Biochemist: Which surface of the target does this minibinder cover?

Structural biologist: The target is the mRNA interferase MazF from Lactobacillaceae. The binder lies across a largely hydrophobic strand, nearby loops and the start of a helix. All structures and changes in binding here are computed, not measured.

Biochemist: The target sequence is: MVRIMVEKTLSIKPGSVYWIDVEPHSGREQGGHLVSENNIRRPVVVVSNERYNEHNMALVFACTSTNKKNRYLLPIMLKKPSNIILSQILGYDMVSRNAQYMGFDVGQETLSYLRNIVMQYI

The starting binder is: QLTSEEFQEEFLEGARELLPRAVGKKIAERMERFIRELLRAASNPEDARRRLVAAKRRVADDDDEDGDDRIRFLRAFAILLNVAEYLKQQAQ

In silico complex, binder last:
């Protein structure tokens, strides 16, 4: 039997970096259904393991281009210098957030460091 | 593909760009001296990765290192290992 066409399933790997859609987060302006090419996209780094990711969910750290001296910002090289926001661990449905692989993985040693940070929060 | 010289220049530049705001001037200067010694032997990202991992392990096991400095060194290694991985992936 040939593969039945269904909604795309992402192969989400720990340590991979994705662009995702991030909606504005305001109590009054939280729409969730704006289909707009003006959606904000941000890089996120996946830290959840493959079993967690099997159904397109991922636990991630968000990234920012803001370059401030801040112990919660871990500098990282992506396509350009960026920062991982160590205080922002988030859970996303990566299909719903239109995740697009950025073409870069942070590497196992950096992933282990990030996972240790997660462990410090629980 | 990056030549050895291109790798060494880009790795050191990445370290200089990223480390000071993440670990402070004291630790960044100590790491830069270490990086210069490392680059005398490491000419590609994978060799640098192996040497960085070995150095990280020694710092993690060093009973004489101050606890706050140890945390900052481990943070520095996480940054440097990412720079090495980035350069490895850019060369592919």
């Amino acid at each position: 039997m040939v593969r039945i066409m269904v909604e795309k399933t992402l192969s989400i790997k720990p340590g991979s970096v994705y662009w995702i859609d991030v909606e504005p987060h305001s109590g009054r302006e939280q729409g969730g259904h704006l289909v707009s090419e003006n959606n904000i996209r941000r890089p996120v780094v996946v830290v959840s393991n493959e079993r967690y990711n099997e159904h397109n969910m991922a636990l991630v750290f968000a990234c920012t281009s803001t370059n401030k001296k801040n112990r919660y910002l871990l500098p990282i090289m992506l396509k350009k210098p960026s920062n991982i926001i160590l205080s922002q661990i988030l859970g996303y449905d990566m299909v719903s957030r239109n995740a697009q692989y950025m073409g870069f993985d942070v590497g196992q040693e950096t992933l282990s460091y990030l996972r240790n940070i997660v462990m410090q929060y629980i | 593909q990056l030549t050895s010289e291109e790798f060494q220049e880009e790795f050191l530049e990445g370290a200089r760009e990223l480390l000071p705001r993440a670990v402070g001037k004291k630790i960044a200067e100590r790491m830069e001296r270490f990086i210069r010694e490392l680059l005398r032997a490491a000419s590609n990202p994978e060799d640098a990765r192996r040497r960085l991992v070995a150095a990280k392990r020694r710092v993690a096991d060093d009973d004489d290192e101050d606890g706050d400095d140890r945390i900052r060194f481990l943070r520095a290694f996480a940054i440097l290992l990412n720079v090495a991985e980035y350069l490895k992936q850019q060369a592919q």

Every swap is in the binder, and each variant is built on and compared with the best design so far. Take L18N, I79L and Y86Q. L18 rests on target P75, I76 and M77, I79 on L74 and P75, and Y86 on M77, L78 and F104. What is the predicted effect on binding?

Structural biologist: Decline, and a large one. No reliable binding position emerges. Putting polar amides where leucine and tyrosine cover hydrophobic surface probably hurts, though the swaps cannot be separated.

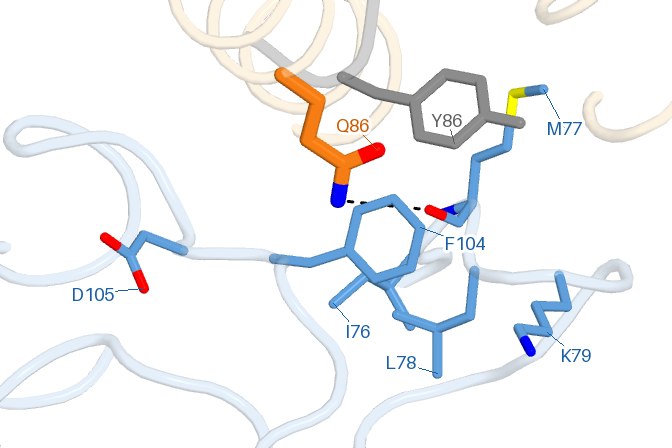
Y86Q near target M77, L78 and F104, with the old side chain gray, the new one orange and target residues blue. Each close-up shows one of several predicted models, with close polar atoms joined by dashes; the text counts only contacts that most of the models share.

Biochemist: How would binding shift with R21Q, I79A and E85D? R21 hydrogen-bonds to target N67 and N83 and touches P75, I79 covers L74 and P75, and E85 lies against V106 and G107.

Structural biologist: It would likely weaken sharply. Q21 only grazes the target, A79 loses L74, and D85 sits near the like charge of target E109. Shorter side chains seem to give up reach while adding repulsion.

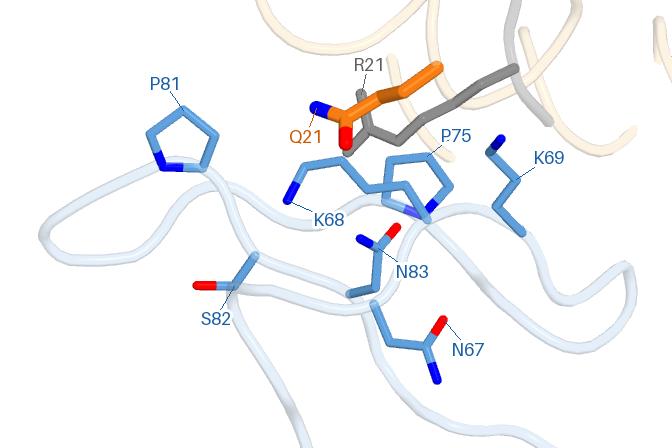
R21Q near target N67, P75 and N83.

Biochemist: Are L18F, I79V and N82Q an upgrade? L18 and I79 cover the target strand, while N82 touches I76 and hydrogen-bonds to T110 and the M77 backbone.

Structural biologist: No, a predicted downgrade. F18 trades target I76 for P81, V79 loses P75, and Q82 keeps the M77 bond but loses the one to T110. Binder R21 also lets go of N83. The bulkier residues may disturb a close fit.

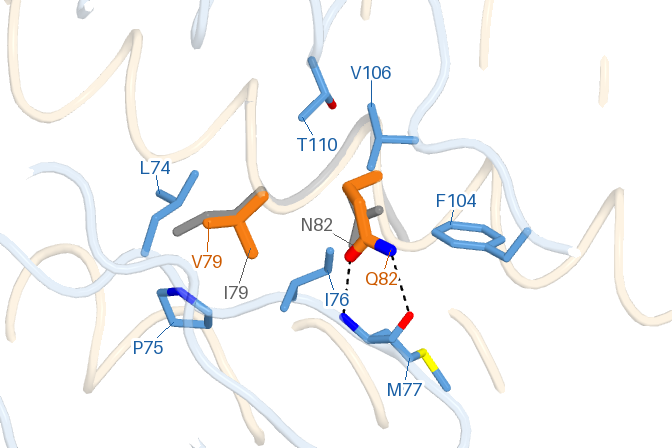
N82Q and I79V near target L74, I76, M77 and T110.

Biochemist: Which way do R21Q and R75Q push binding? R21 bonds to target N67 and N83; R75 bonds to the backbone of R71 and L73 and leans on L74.

Structural biologist: Steeply downward, by prediction. Q21 keeps N67 but loses N83, Q75 loses its backbone bonds, and binder N82 leaves T110. Glutamine probably cannot match arginine's reach and spread of hydrogen-bond donors.

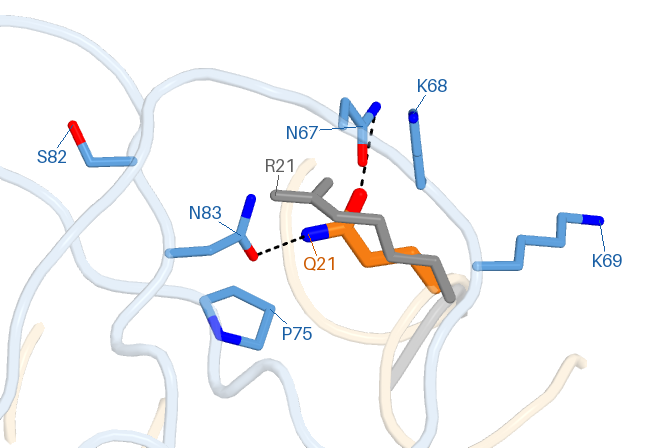
R21Q near target N67, P75 and N83.

Biochemist: Next are R75E, L81N and N82Q. R75 holds the target backbone, L81 lies against E109, and N82 bridges M77 and T110. A verdict on the expected effect?

Structural biologist: Decline, a severe one, with no dependable model of the complex. Glutamate cannot donate hydrogen bonds to backbone carbonyls, which may contribute, but the other swaps could matter too.

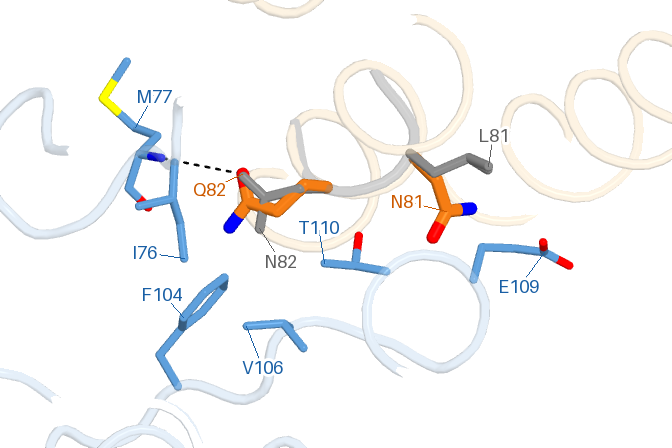
N82Q and L81N near target M77, E109 and T110.

Biochemist: What would E17H and I79V do to binding? E17 touches target P81, and I79 touches L74 and P75.

Structural biologist: It would probably not shift. H17 still meets P81, and V79 keeps L74 while losing P75. That suggests isoleucine's extra methyl group is dispensable.

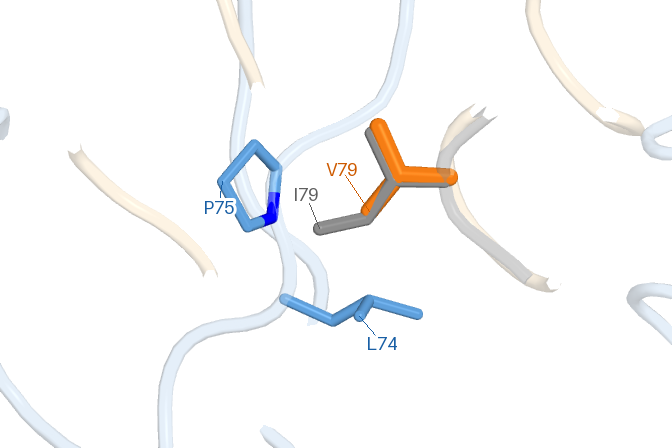
I79V beside target L74 and P75.

Biochemist: Do L18W and R75I make an upgrade? L18 sits on target P75 through M77, and R75 bonds to the R71 and L73 backbone.

Structural biologist: No, a major predicted downgrade, and the binder's placement becomes uncertain. Tryptophan may be too bulky for that patch, and isoleucine's side chain cannot hydrogen-bond.

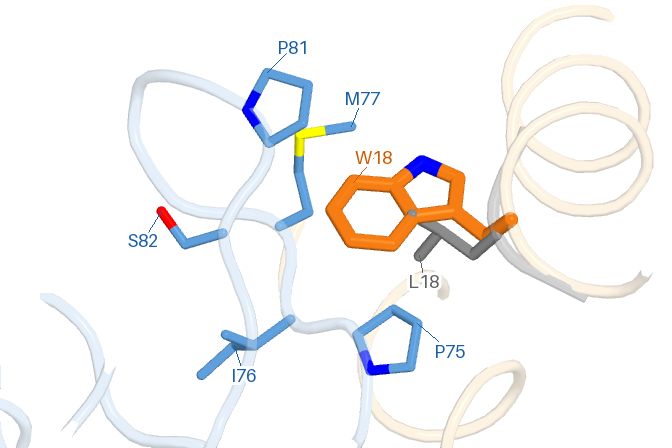
L18W near target P75, I76 and M77.

Biochemist: L18F and R75M replace that same strand-covering leucine and backbone-binding arginine. In which direction does binding go?

Structural biologist: Far downward in the prediction. F18 again trades target I76 for P81. M75 touches L74 and Y113 but makes no backbone bonds, and binder N82 loses its bond to T110. Hydrophobic contact seems a poor substitute for those polar links.

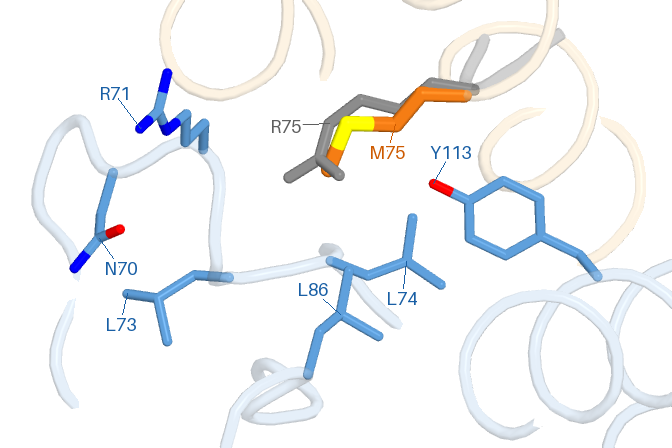
R75M near target R71, L73, L74 and Y113.

Biochemist: Consider K56N, Y86L and Q89W. K56 just brushes target E109, Y86 covers M77, L78 and F104, and Q89 touches F104 and bonds to the D105 backbone. What is the prediction, briefly?

Structural biologist: A steep decline, without a trustworthy binding arrangement. Leucine may cover less than tyrosine does, and tryptophan may crowd the loop, but neither is isolated.

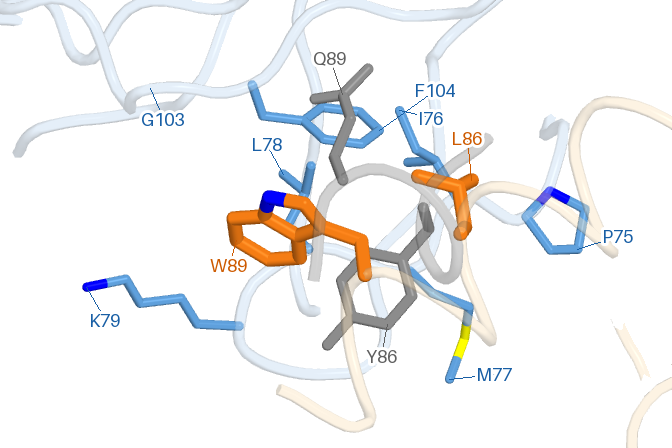
Y86L and Q89W near target M77, L78 and F104.

Biochemist: How would binding respond to L18D, R75Q and Q89G? L18 covers the target's hydrophobic strand, while R75 and Q89 hydrogen-bond to its backbone.

Structural biologist: It would likely weaken greatly, and no convincing complex emerges. A charge against hydrophobic surface is usually costly, and the other swaps plausibly loosen the backbone bonds.

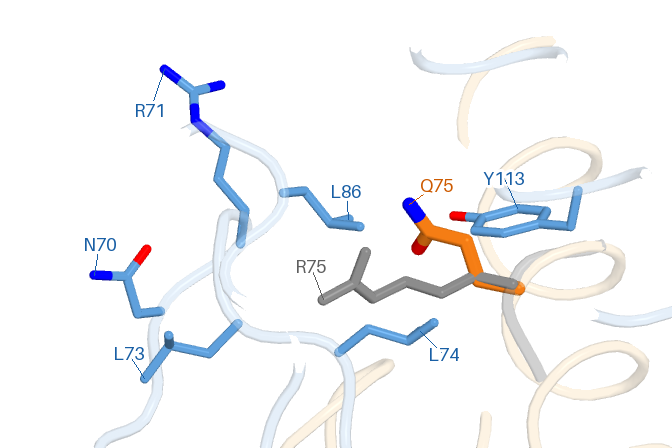
R75Q laid onto the earlier design's pose, near target R71, L73 and L74.

Biochemist: Is the variant with R40A, V53R and E85S an upgrade? R40 has no lasting target contact, V53 touches E109, and E85 meets V106 and G107.

Structural biologist: No, a large predicted downgrade, with the docking left unresolved. Arginine near target E109 sounds attractive, but it might not fit valine's space, and serine has little reach. The cause remains unclear.

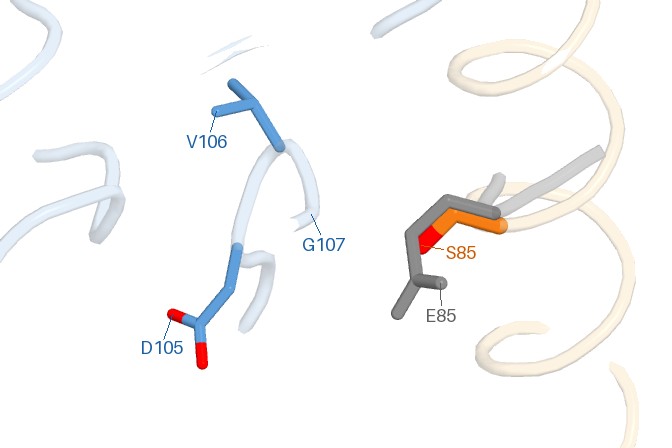
E85S near target D105, V106 and G107.

Biochemist: Where do G14K and I79V take binding? G14 makes no regular contact, and I79 touches target L74 and P75.

Structural biologist: Upward, by prediction, so this becomes the best design so far. K14 reaches target M77, V79 keeps L74, and binder N82 gains a bond to the V106 backbone, though binder E17 loosens from P81. I79V appeared in a neutral variant, so lysine's long hydrocarbon stem may be helping, but G14K is never tested alone.

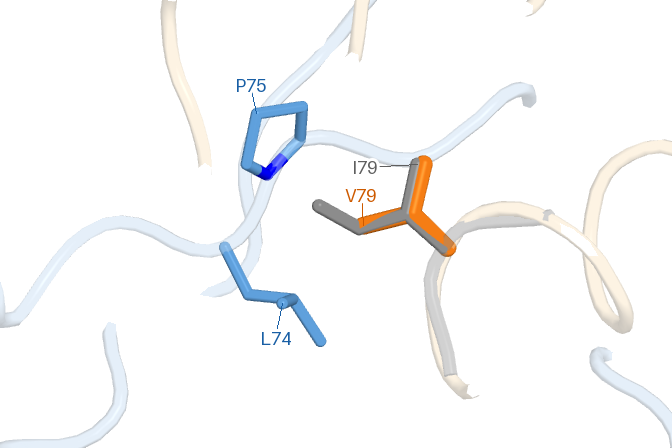
I79V beside target L74 and P75.

Biochemist: With those carried forward, add R21M and K56E. R21 bonds to target N67 and N83, and K56 now forms a salt bridge with E109. The expected effect?

Structural biologist: Decline, by a wide margin. M21 touches target K68 but loses the hydrogen bonds, and E56 disengages. Binder R49 takes over the salt bridge, apparently without making up for the losses.

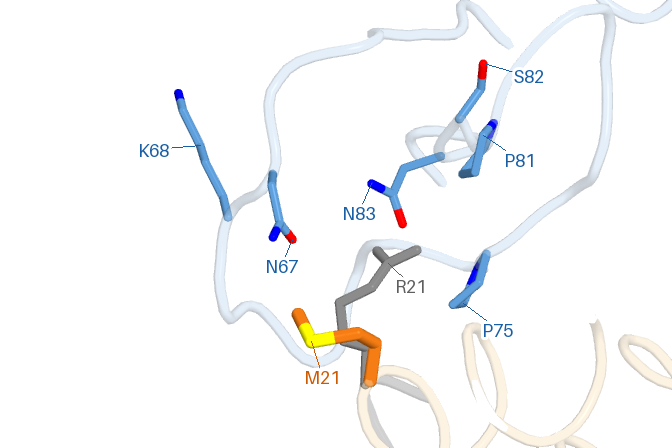
R21M near target N67, K68 and N83.

Biochemist: How would binding shift with E17R, R75Q and L81I? E17 grazes target P81, R75 bonds to the R71 and L73 backbone and touches L74 and Y113, and L81 meets E109.

Structural biologist: It would likely weaken a great deal. R17 rests on P81 and I81 keeps E109, but Q75 hardly reaches the target, and binder A78 loses T110 and Y113. Losing the arginine's backbone bonds is again a likely cause.

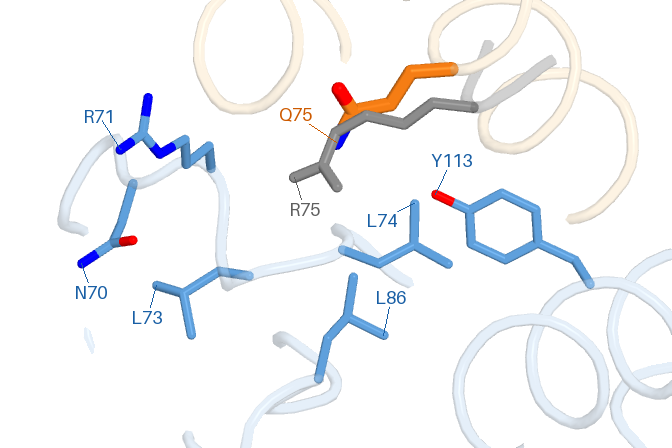
R75Q near target R71, L73, L74 and Y113.

Biochemist: Are F73Y, L81F and A91S an upgrade? Of the old residues, only L81 consistently touches the target, at E109.

Structural biologist: Yes, a predicted upgrade, and all three carry forward in the new best design so far. F81 lies against target E109, whose salt bridge passes from binder K56 to R49. Y73 and S91 make no lasting contact. The ring may cover glutamate's stem better, but the contacts don't reveal which swap helps.

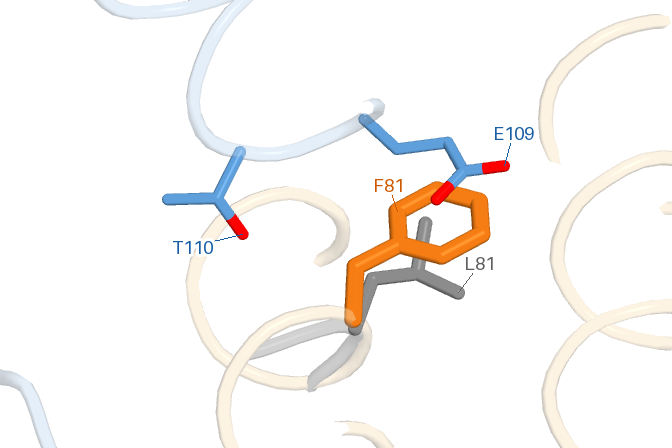
L81F beside target E109 and T110.

Biochemist: Which way do R49Q and N82P push binding? R49 pairs with target E109, and N82 touches I76 and bonds to T110 and the backbone of M77 and V106.

Structural biologist: Strongly downward, as modelled. Q49 disengages, though binder K56 resumes the salt bridge. P82 touches target V106 and T110 without hydrogen bonds, and binder E85 loses its contacts. Proline lacks asparagine's amide and may also distort the helix.

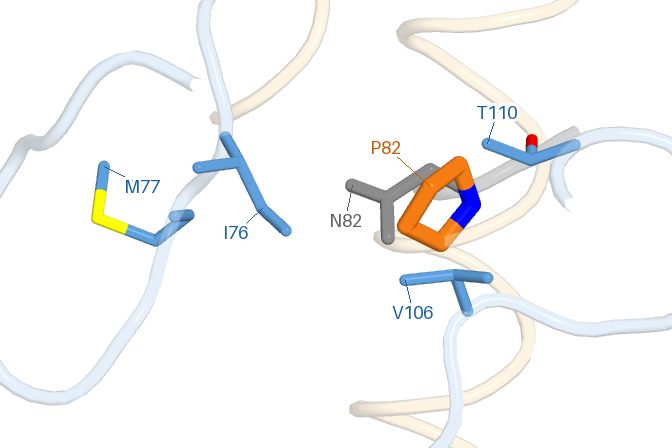
N82P near target I76, M77, V106 and T110.

Biochemist: And N82T with E85R? N82 links target M77, V106 and T110, and E85 lies on V106 and G107. A verdict on the prediction?

Structural biologist: Decline, a heavy one, with no credible placement of the binder. Threonine probably cannot reproduce asparagine's bonding geometry, and arginine may fit poorly against the loop.

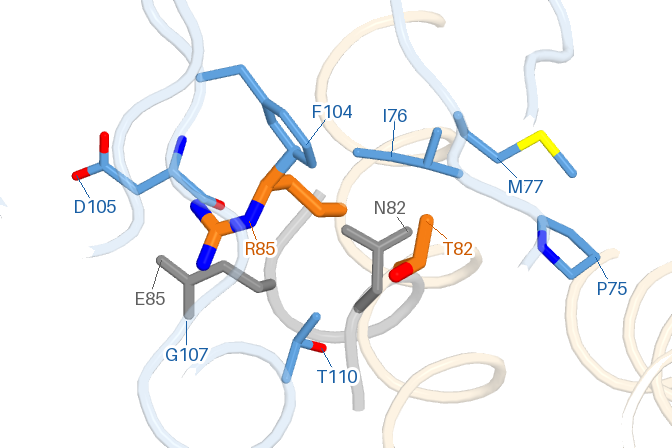
N82T and E85R near target M77, G107 and T110.

Biochemist: Which design is best overall?

Structural biologist: The one with G14K, F73Y, I79V, L81F and A91S. It is predicted to bind better than the start, and its interface is modelled with confidence.

Its sequence is: QLTSEEFQEEFLEKARELLPRAVGKKIAERMERFIRELLRAASNPEDARRRLVAAKRRVADDDDEDGDDRIRYLRAFAVLFNVAEYLKQQSQ

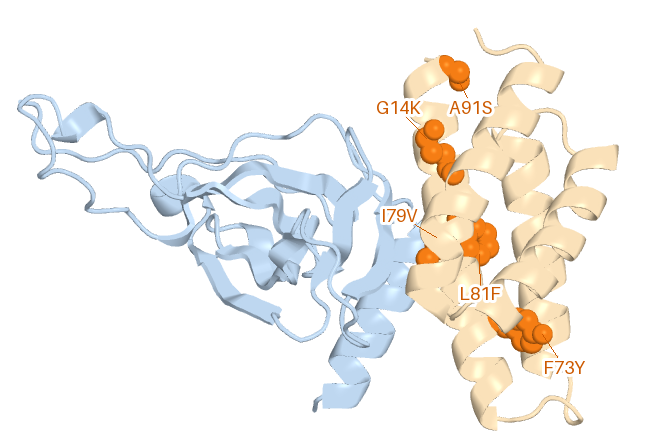
The whole final complex, with the target pale blue, the binder pale orange and side chains that differ from the start as orange spheres.

Biochemist: So what does this target want from a binder?

Structural biologist: The predictions favor close-fitting hydrophobic cover over the target strand, secured by hydrogen bonds. That means binder L18 on target P75 through M77, valine or isoleucine at binder position 79 on L74, and binder Y86 over M77, L78 and F104.

For hydrogen bonds, they favor binder R21 reaching target N67 and N83, R75 reaching the backbone around R71, and N82 linking M77, V106 and T110. Binder E85 and Q89 line the target loop from D105 to G107. At the edges, binder K14 on target M77, and F81 with a nearby positive charge at target E109, accompany the predicted gains.

They disfavor polar or bulkier residues at binder position 18, smaller ones at 86, replacing R21, R75 or N82, and acidic side chains close to target E109. Since every variant combines swaps, each single-position preference remains an inference.